The target was a Bacillaceae protein containing an intracellular proteinase inhibitor BsuPI domain. Its binding site lay across several strands and their neighboring loops, where hydrophobic side chains sat among polar and positively charged ones.

Target sequence: MGLEAKLTYSESGPDSVMLHFVVENNSDASEMVTFRSGQRYDYILYRDGVRIEQFSEGKMFTMIYEEIMVEPGQELSFDIPLKDLQPGRHKVIVWLADSAWPGVRDRLEFDI

Starting binder, an 81-residue miniprotein: DDFFAEFVRKLRAKGLRKESIFDVLMQVYRENRLTEEQLRELFPEVRGFVLANLDMSEAEVDRRLRNFLYFFMELARLDAQ

Backbone model:
Amino acid sequence: MGLEAKLTYSESGPDSVMLHFVVENNSDASEMVTFRSGQRYDYILYRDGVRIEQFSEGKMFTMIYEEIMVEPGQELSFDIPLKDLQPGRHKVIVWLADSAWPGVRDRLEFDI
Amino acid sequence: DDFFAEFVRKLRAKGLRKESIFDVLMQVYRENRLTEEQLRELFPEVRGFVLANLDMSEAEVDRRLRNFLYFFMELARLDAQ
Repeated sequence: MGLEAKLTYSESGPDSVMLHFVVENNSDASEMVTFRSGQRYDYILYRDGVRIEQFSEGKMFTMIYEEIMVEPGQELSFDIPLKDLQPGRHKVIVWLADSAWPGVRDRLEFDI
Repeated sequence: DDFFAEFVRKLRAKGLRKESIFDVLMQVYRENRLTEEQLRELFPEVRGFVLANLDMSEAEVDRRLRNFLYFFMELARLDAQ
């Protein structure tokens, strides 16, 4: 109920993928998303069971506050590039950068 | 409980705001590499503190912390692989 996430990907090169992180309001009520910085999402990437990186680690985000009202059937979409991937079984978990919506996350696995 | 004391200290430093609970939990989780068992031990203490010190209904606290626990349990499983 409320906001739901779906994570898909497309190949963008021999060692790269583009993640498609889509957050849709599948309810019949407007839902508010609040971003307290320029960060829109975060992720953790693993390869063969080893943690490779977290998107937000070591980054500075602008301190820009934004509220977005997501109407029924409306969605937020984010394209997330993963580049220079090494061969192996990758796992990634992506979540929305609004802690009022911790269930708005998804994960997937792919091989390189 | 060292992890609970760390949570309290960090949350106070952010002004005891409900909007900071997740980020503080993430910091405690990452800095200590908390296991599933440690998360299950930590969250009842977090619940008690939040109910006593923040202006949140019991229903809201239970809903948010249950969802947070599920999230961190999933991370702990991924980190344990």

Two binder helices met the site. Helix 2 placed Glu19, Phe22, Met26 and Arg30 near the target's Arg36, Ser99, Trp95 and Arg51, respectively. Helix 4, from Asn67 to Asp79, ran across the target's Pro102, Trp95, Arg105, Arg107, Ile93, Ile44 and Tyr46. All structures and effects on binding were computed, and none was tested experimentally. Each mutant was compared with its parent, the best binder up to that point.

## Mutant 1: Phe68Tyr

Phe68Tyr, in helix 4, was predicted to improve binding. Phenylalanine had rested against the target's Pro102. Tyrosine kept that contact and added a hydrogen bond to the target backbone at Ser99, a likely source of the gain. The binder's Phe22, Arg64 and Phe71 also picked up contacts, and this mutant became the parent.

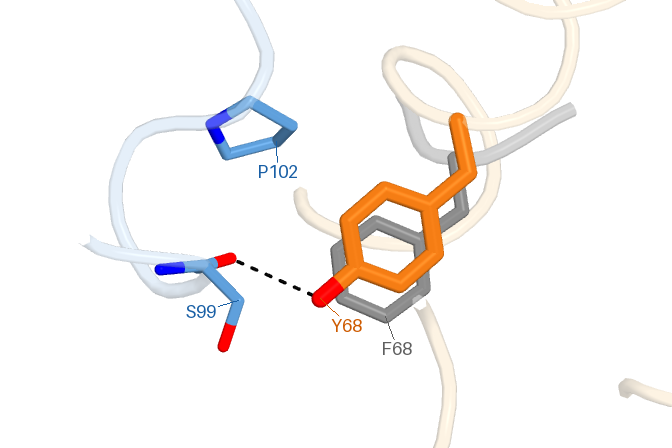
Phe68Tyr beside target Ser99 and Pro102, with the old side chain gray, the new one orange and target residues blue. Each close-up shows one of several predicted models, with close polar atoms joined by dashes; the discussion ignores those that don't recur across predictions.

## Mutant 2: Phe22Tyr/Tyr68Arg

Phe22Tyr/Tyr68Arg was predicted to bind far worse and was discarded. In the parent, Phe22 lay against the target's Trp95, while Tyr68 engaged its Ser99 and Pro102. The mutant could not be placed reliably on the target. Exchanging a ring for a flexible, charged arginine may have been costly, but neither mutation was tested alone.

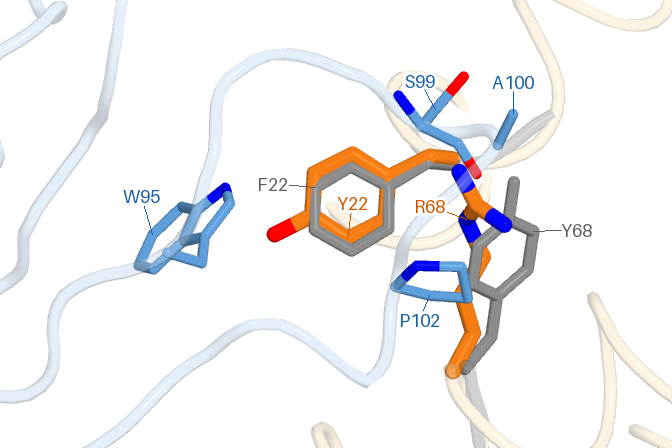
Phe22Tyr/Tyr68Arg laid onto the parent's pose, near target Trp95, Ser99, Ala100 and Pro102.

## Mutant 3: Asp79Met

Asp79Met, late in helix 4, underperformed in silico. Aspartate had both touched the target's Tyr46 and formed a hydrogen bond with it. Methionine preserved only the packing, which suggested that the polar interaction mattered. Asp79 was retained.

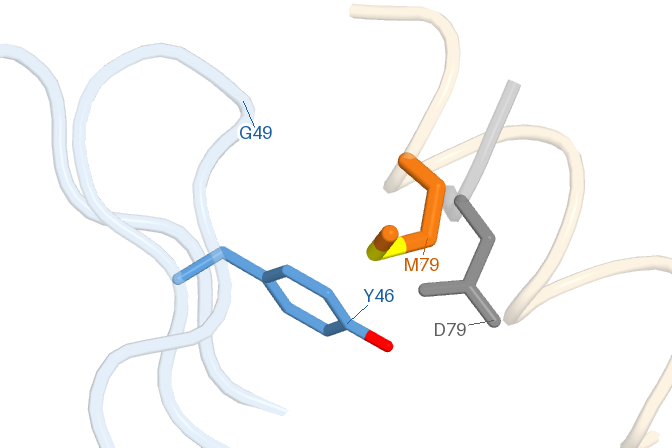
Asp79Met with target Tyr46 and Gly49.

## Mutant 4: Glu19Tyr/Tyr70Asp

Together, Glu19Tyr/Tyr70Asp were predicted to strengthen binding. In helix 2, Tyr19 leaned on the target's Arg36 as glutamate had, though without the salt bridge. Binder position 70 only grazed the target's Arg105, before and after. Aromatic rings can pair well with arginine, and an added acid might suit this basic site, but the contacts did not establish which mutation helped. Both were carried forward.

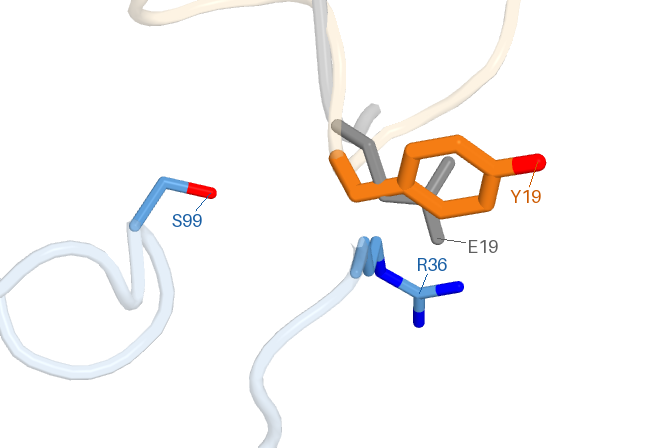
Glu19Tyr next to target Arg36 and Ser99.

## Mutant 5: Arg30Lys/Leu78Val

Arg30Lys/Leu78Val left predicted binding about the same. Lys30 gained a hydrogen bond to the target's Gln54 and a salt bridge to its Glu57, yet still held a positive charge near its Arg51. Val78 kept leucine's contact with target Tyr46, while the binder's Phe71 and Leu75 lost touch with target Ile93. Gains and losses may have canceled, and the parent was kept.

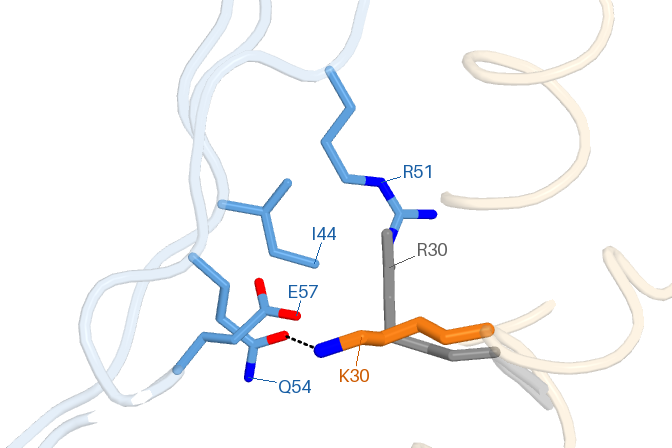
Arg30Lys among target Ile44, Arg51, Gln54 and Glu57.

## Mutant 6: Asp70Glu/Leu75Phe

The helix 4 pair Asp70Glu/Leu75Phe was predicted to impair binding. Phe75 kept leucine's contacts with the target's Ile44 and Ile93 and also reached its Trp95. Glu70 formed a salt bridge with target Arg105, but the binder's Glu74 lost its own bridge to that residue. Competition between the acids or crowding by the ring could have outweighed the added contacts. Neither mutation was kept.

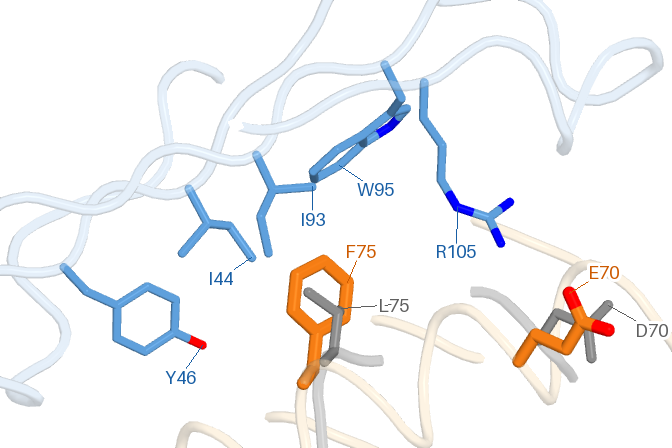
Asp70Glu/Leu75Phe facing target Ile44, Tyr46, Ile93, Trp95 and Arg105.

## Mutant 7: Phe71Lys

Phe71Lys was predicted to weaken binding greatly, and no dependable model of the complex emerged. From helix 4, the parent's ring had nestled among the target's Ile93, Trp95 and Arg105. Lysine probably both removed that broad packing surface and brought a positive charge up to the arginine. Phe71 stayed.

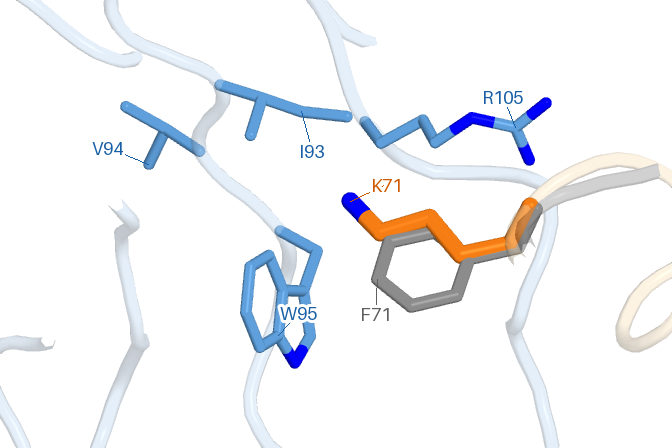
Phe71Lys superimposed on the parent's pose, with target Ile93, Val94, Trp95 and Arg105.

## Mutant 8: Arg30Asn

With Arg30Asn, the binder outperformed its parent in silico. Arginine had pressed against the target's like-charged Arg51, whereas neutral asparagine formed hydrogen bonds to both that residue and target Gln54. Asp79 of the binder also gained a salt bridge to target Arg51, although the binder's Arg33 now approached the same charge. Replacing repulsion with hydrogen bonding at position 30 plausibly helped, since lysine had left the repulsion in place. This mutant became the parent.

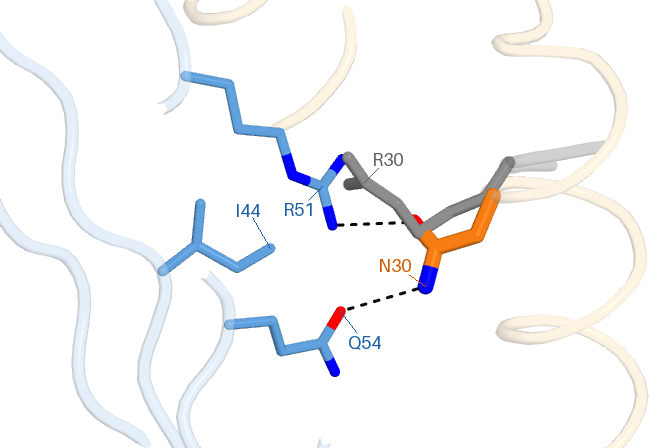
Arg30Asn alongside target Ile44, Arg51 and Gln54.

## Mutant 9: Phe22Trp

Phe22Trp made no appreciable difference to predicted binding. The larger ring in helix 2 preserved the contacts with the target's Trp95 and Ser99 and extended to its Pro102. There seemed to be room for extra bulk but little reward for it, so Phe22 remained.

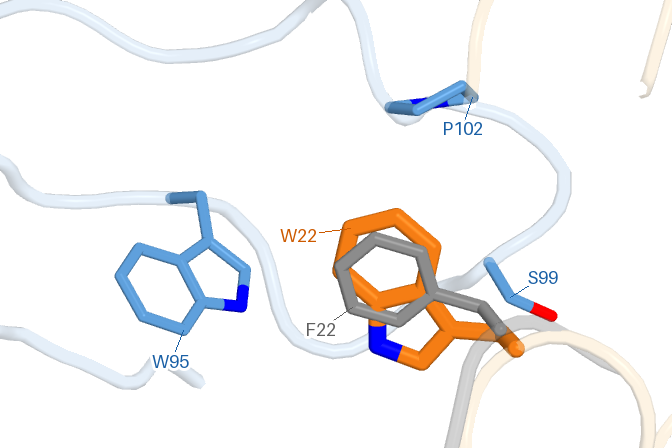
Phe22Trp against target Trp95, Ser99 and Pro102.

## Mutant 10: Asn67Asp/Phe71Glu

Asn67Asp/Phe71Glu was predicted to diminish binding sharply and was dropped. Asn67 had contacted the target's Pro102, and Phe71 its Trp95 and Arg105, but the mutant's bound position was uncertain. Given the result with Phe71Lys, loss of the ring was the likelier cause, although a contribution from Asp67 could not be excluded.

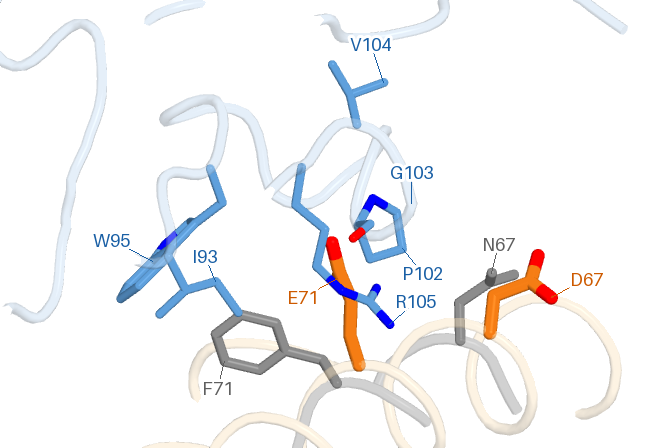
Asn67Asp/Phe71Glu laid onto the parent's pose, near target Ile93, Trp95, Pro102 and Arg105.

## Mutant 11: Phe71Glu/Leu75Val

Phe71Glu/Leu75Val underperformed badly in silico and gave no trustworthy binding arrangement. Glutamate could in principle pair with the target's Arg105, but it offered little to cover the neighboring Trp95. Valine also shortened the side chain that had reached target Ile44 and Ile93. Either loss of hydrophobic surface may have contributed, and the parent stood.

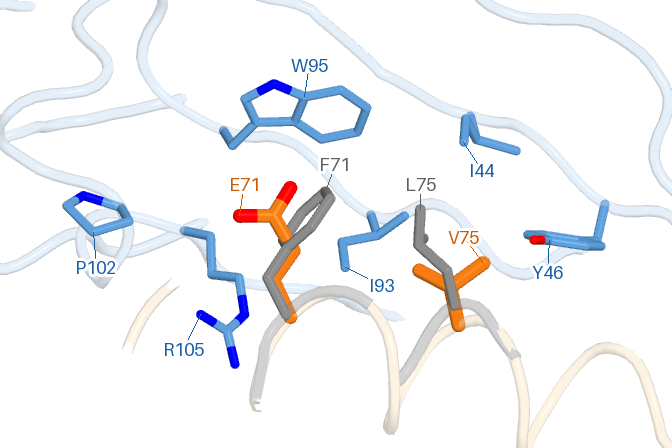
Phe71Glu/Leu75Val overlaid on the parent's pose, with target Ile44, Ile93, Trp95 and Arg105.

## Mutant 12: Asp79Glu

The Asp79Glu mutant was predicted to bind about as well as its parent. Glutamate reproduced aspartate's packing and hydrogen bond with the target's Tyr46, as well as the salt bridge to its Arg51. The carboxylate apparently mattered more than the length of the side chain. The mutation was not adopted.

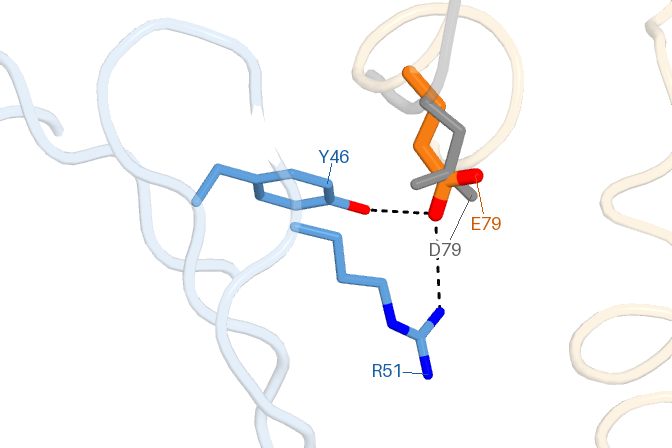
Asp79Glu beside target Tyr46 and Arg51.

## Mutant 13: Tyr29Trp/Asp79Ile

Tyr29Trp/Asp79Ile was predicted to impair binding severely. Position 29, in helix 2, made only glancing contact with either ring. Ile79 still touched the target's Tyr46 but lost both the hydrogen bond to it and the salt bridge to target Arg51. This echoed Asp79Met, although contacts shifted elsewhere too and Trp29 may have shared the blame. Both mutations were set aside.

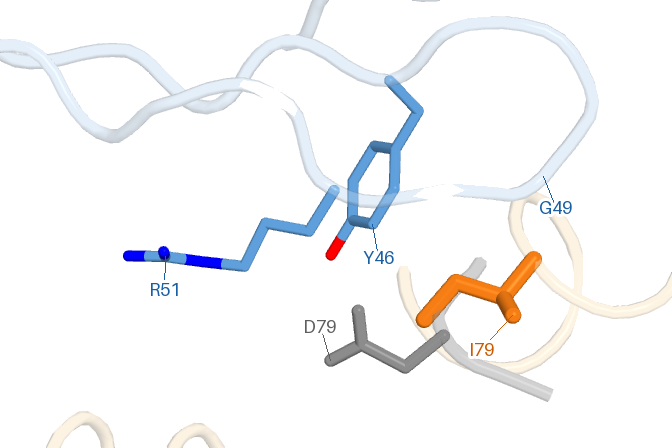
Asp79Ile with target Tyr46, Gly49 and Arg51.

## Mutant 14: Met26Leu

Predicted binding was essentially unchanged by Met26Leu. Methionine in helix 2 had lain against the target's Trp95, whereas leucine only brushed that ring and target Gln54. Close packing here therefore seemed to contribute little. The parent kept Met26.

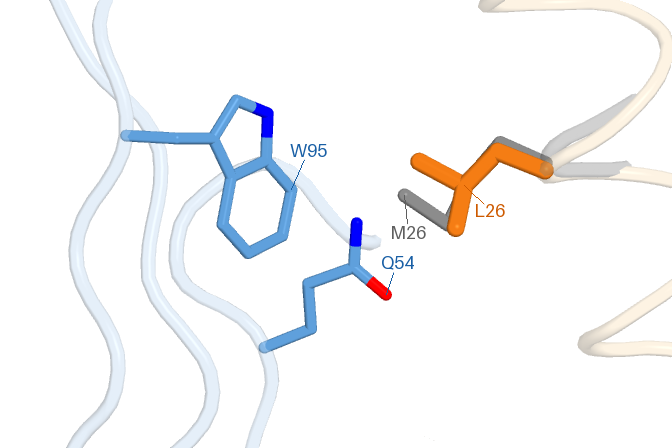
Met26Leu near target Gln54 and Trp95.

## Mutant 15: Phe71Ser/Leu75Phe

Phe71Ser/Leu75Phe was predicted to bind much worse, and its placement on the target was unresolved. The parent's two side chains had covered target Trp95, Arg105, Ile44 and Ile93. Serine was probably too small and polar to stand in for Phe71, and a ring one helical turn away did not compensate. The pair was rejected.

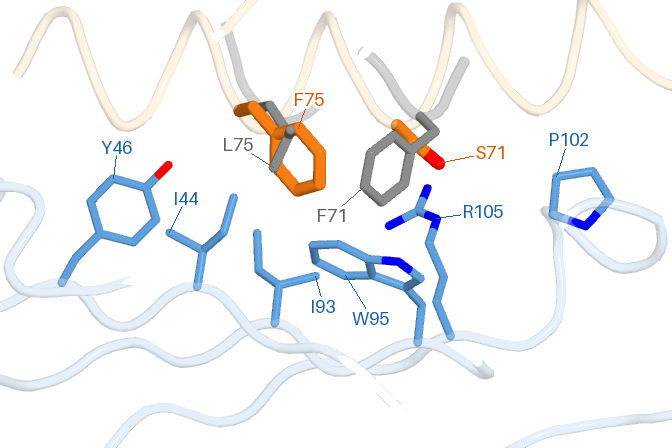
Phe71Ser/Leu75Phe laid onto the parent's pose, among target Ile44, Ile93, Trp95 and Arg105.

## Mutant 16: Arg64Met/Asn67Glu

Arg64Met/Asn67Glu, both in helix 4, was predicted to boost binding. Met64 gave up arginine's contact with the target's Ala100 and found no stable partner, while Glu67 rested on target Pro102 as asparagine had. These contacts did not explain the gain. Both mutations made the binder more negative, which may have suited the arginine-rich site, and both were kept.

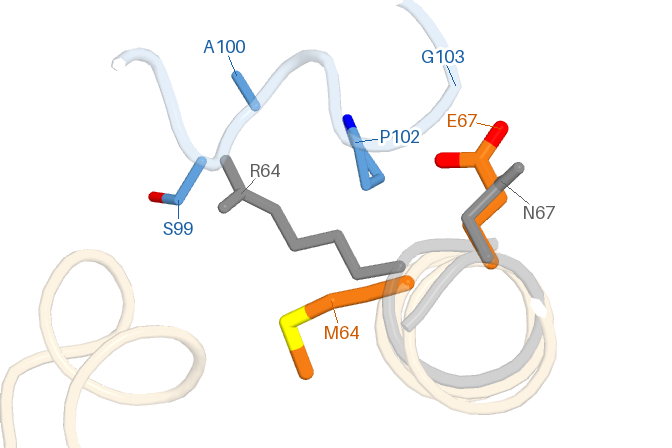
Arg64Met/Asn67Glu next to target Ser99, Ala100, Pro102 and Gly103.

## What the predictions favored

Mutant 16 was the best design overall. It carried Glu19Tyr/Arg30Asn/Arg64Met/Asn67Glu/Phe68Tyr/Tyr70Asp and was predicted to bind far better than the starting design, with a confidently modeled interface.

Final sequence: DDFFAEFVRKLRAKGLRKYSIFDVLMQVYNENRLTEEQLRELFPEVRGFVLANLDMSEAEVDRMLREYLDFFMELARLDAQ

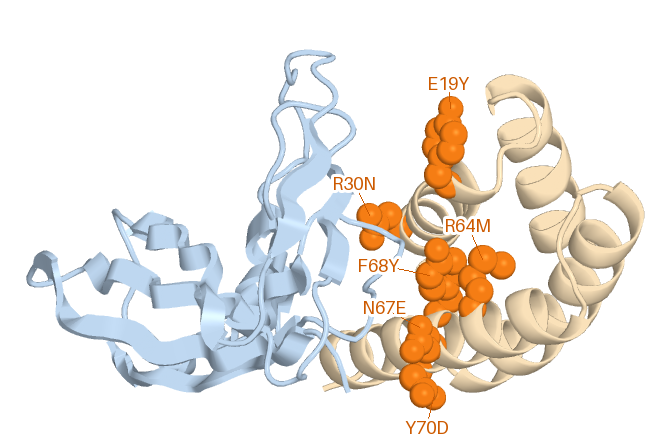
The final complex, with the target pale blue, the binder pale orange and side chains that differ from the start shown as orange spheres.

The predictions favored a hydrophobic center on helix 4, with Phe71 against the target's Trp95 and Arg105, and leucines at 75 and 78 covering its Ile44, Tyr46 and Ile93. Helix 2 supported this with an aromatic ring at 22, either phenylalanine or tryptophan, and tolerated methionine or leucine at 26.

Around that center, the models preferred matched polar groups: Tyr68 for the target's Ser99 backbone, neutral Asn30 for its Arg51 and Gln54, and either acid at 79 for its Tyr46 and Arg51. The binder's Glu74 bridged target Arg105 and Arg107 but was never varied. Glu19Tyr/Tyr70Asp and Arg64Met/Asn67Glu were supported only as pairs.

The predictions argued against a positive charge at binder position 30, a nonpolar side chain at 79, and adding bulk merely to gain contacts. Above all, they disfavored a charged or small polar residue in place of Phe71, since every mutant carrying one was predicted to bind far worse.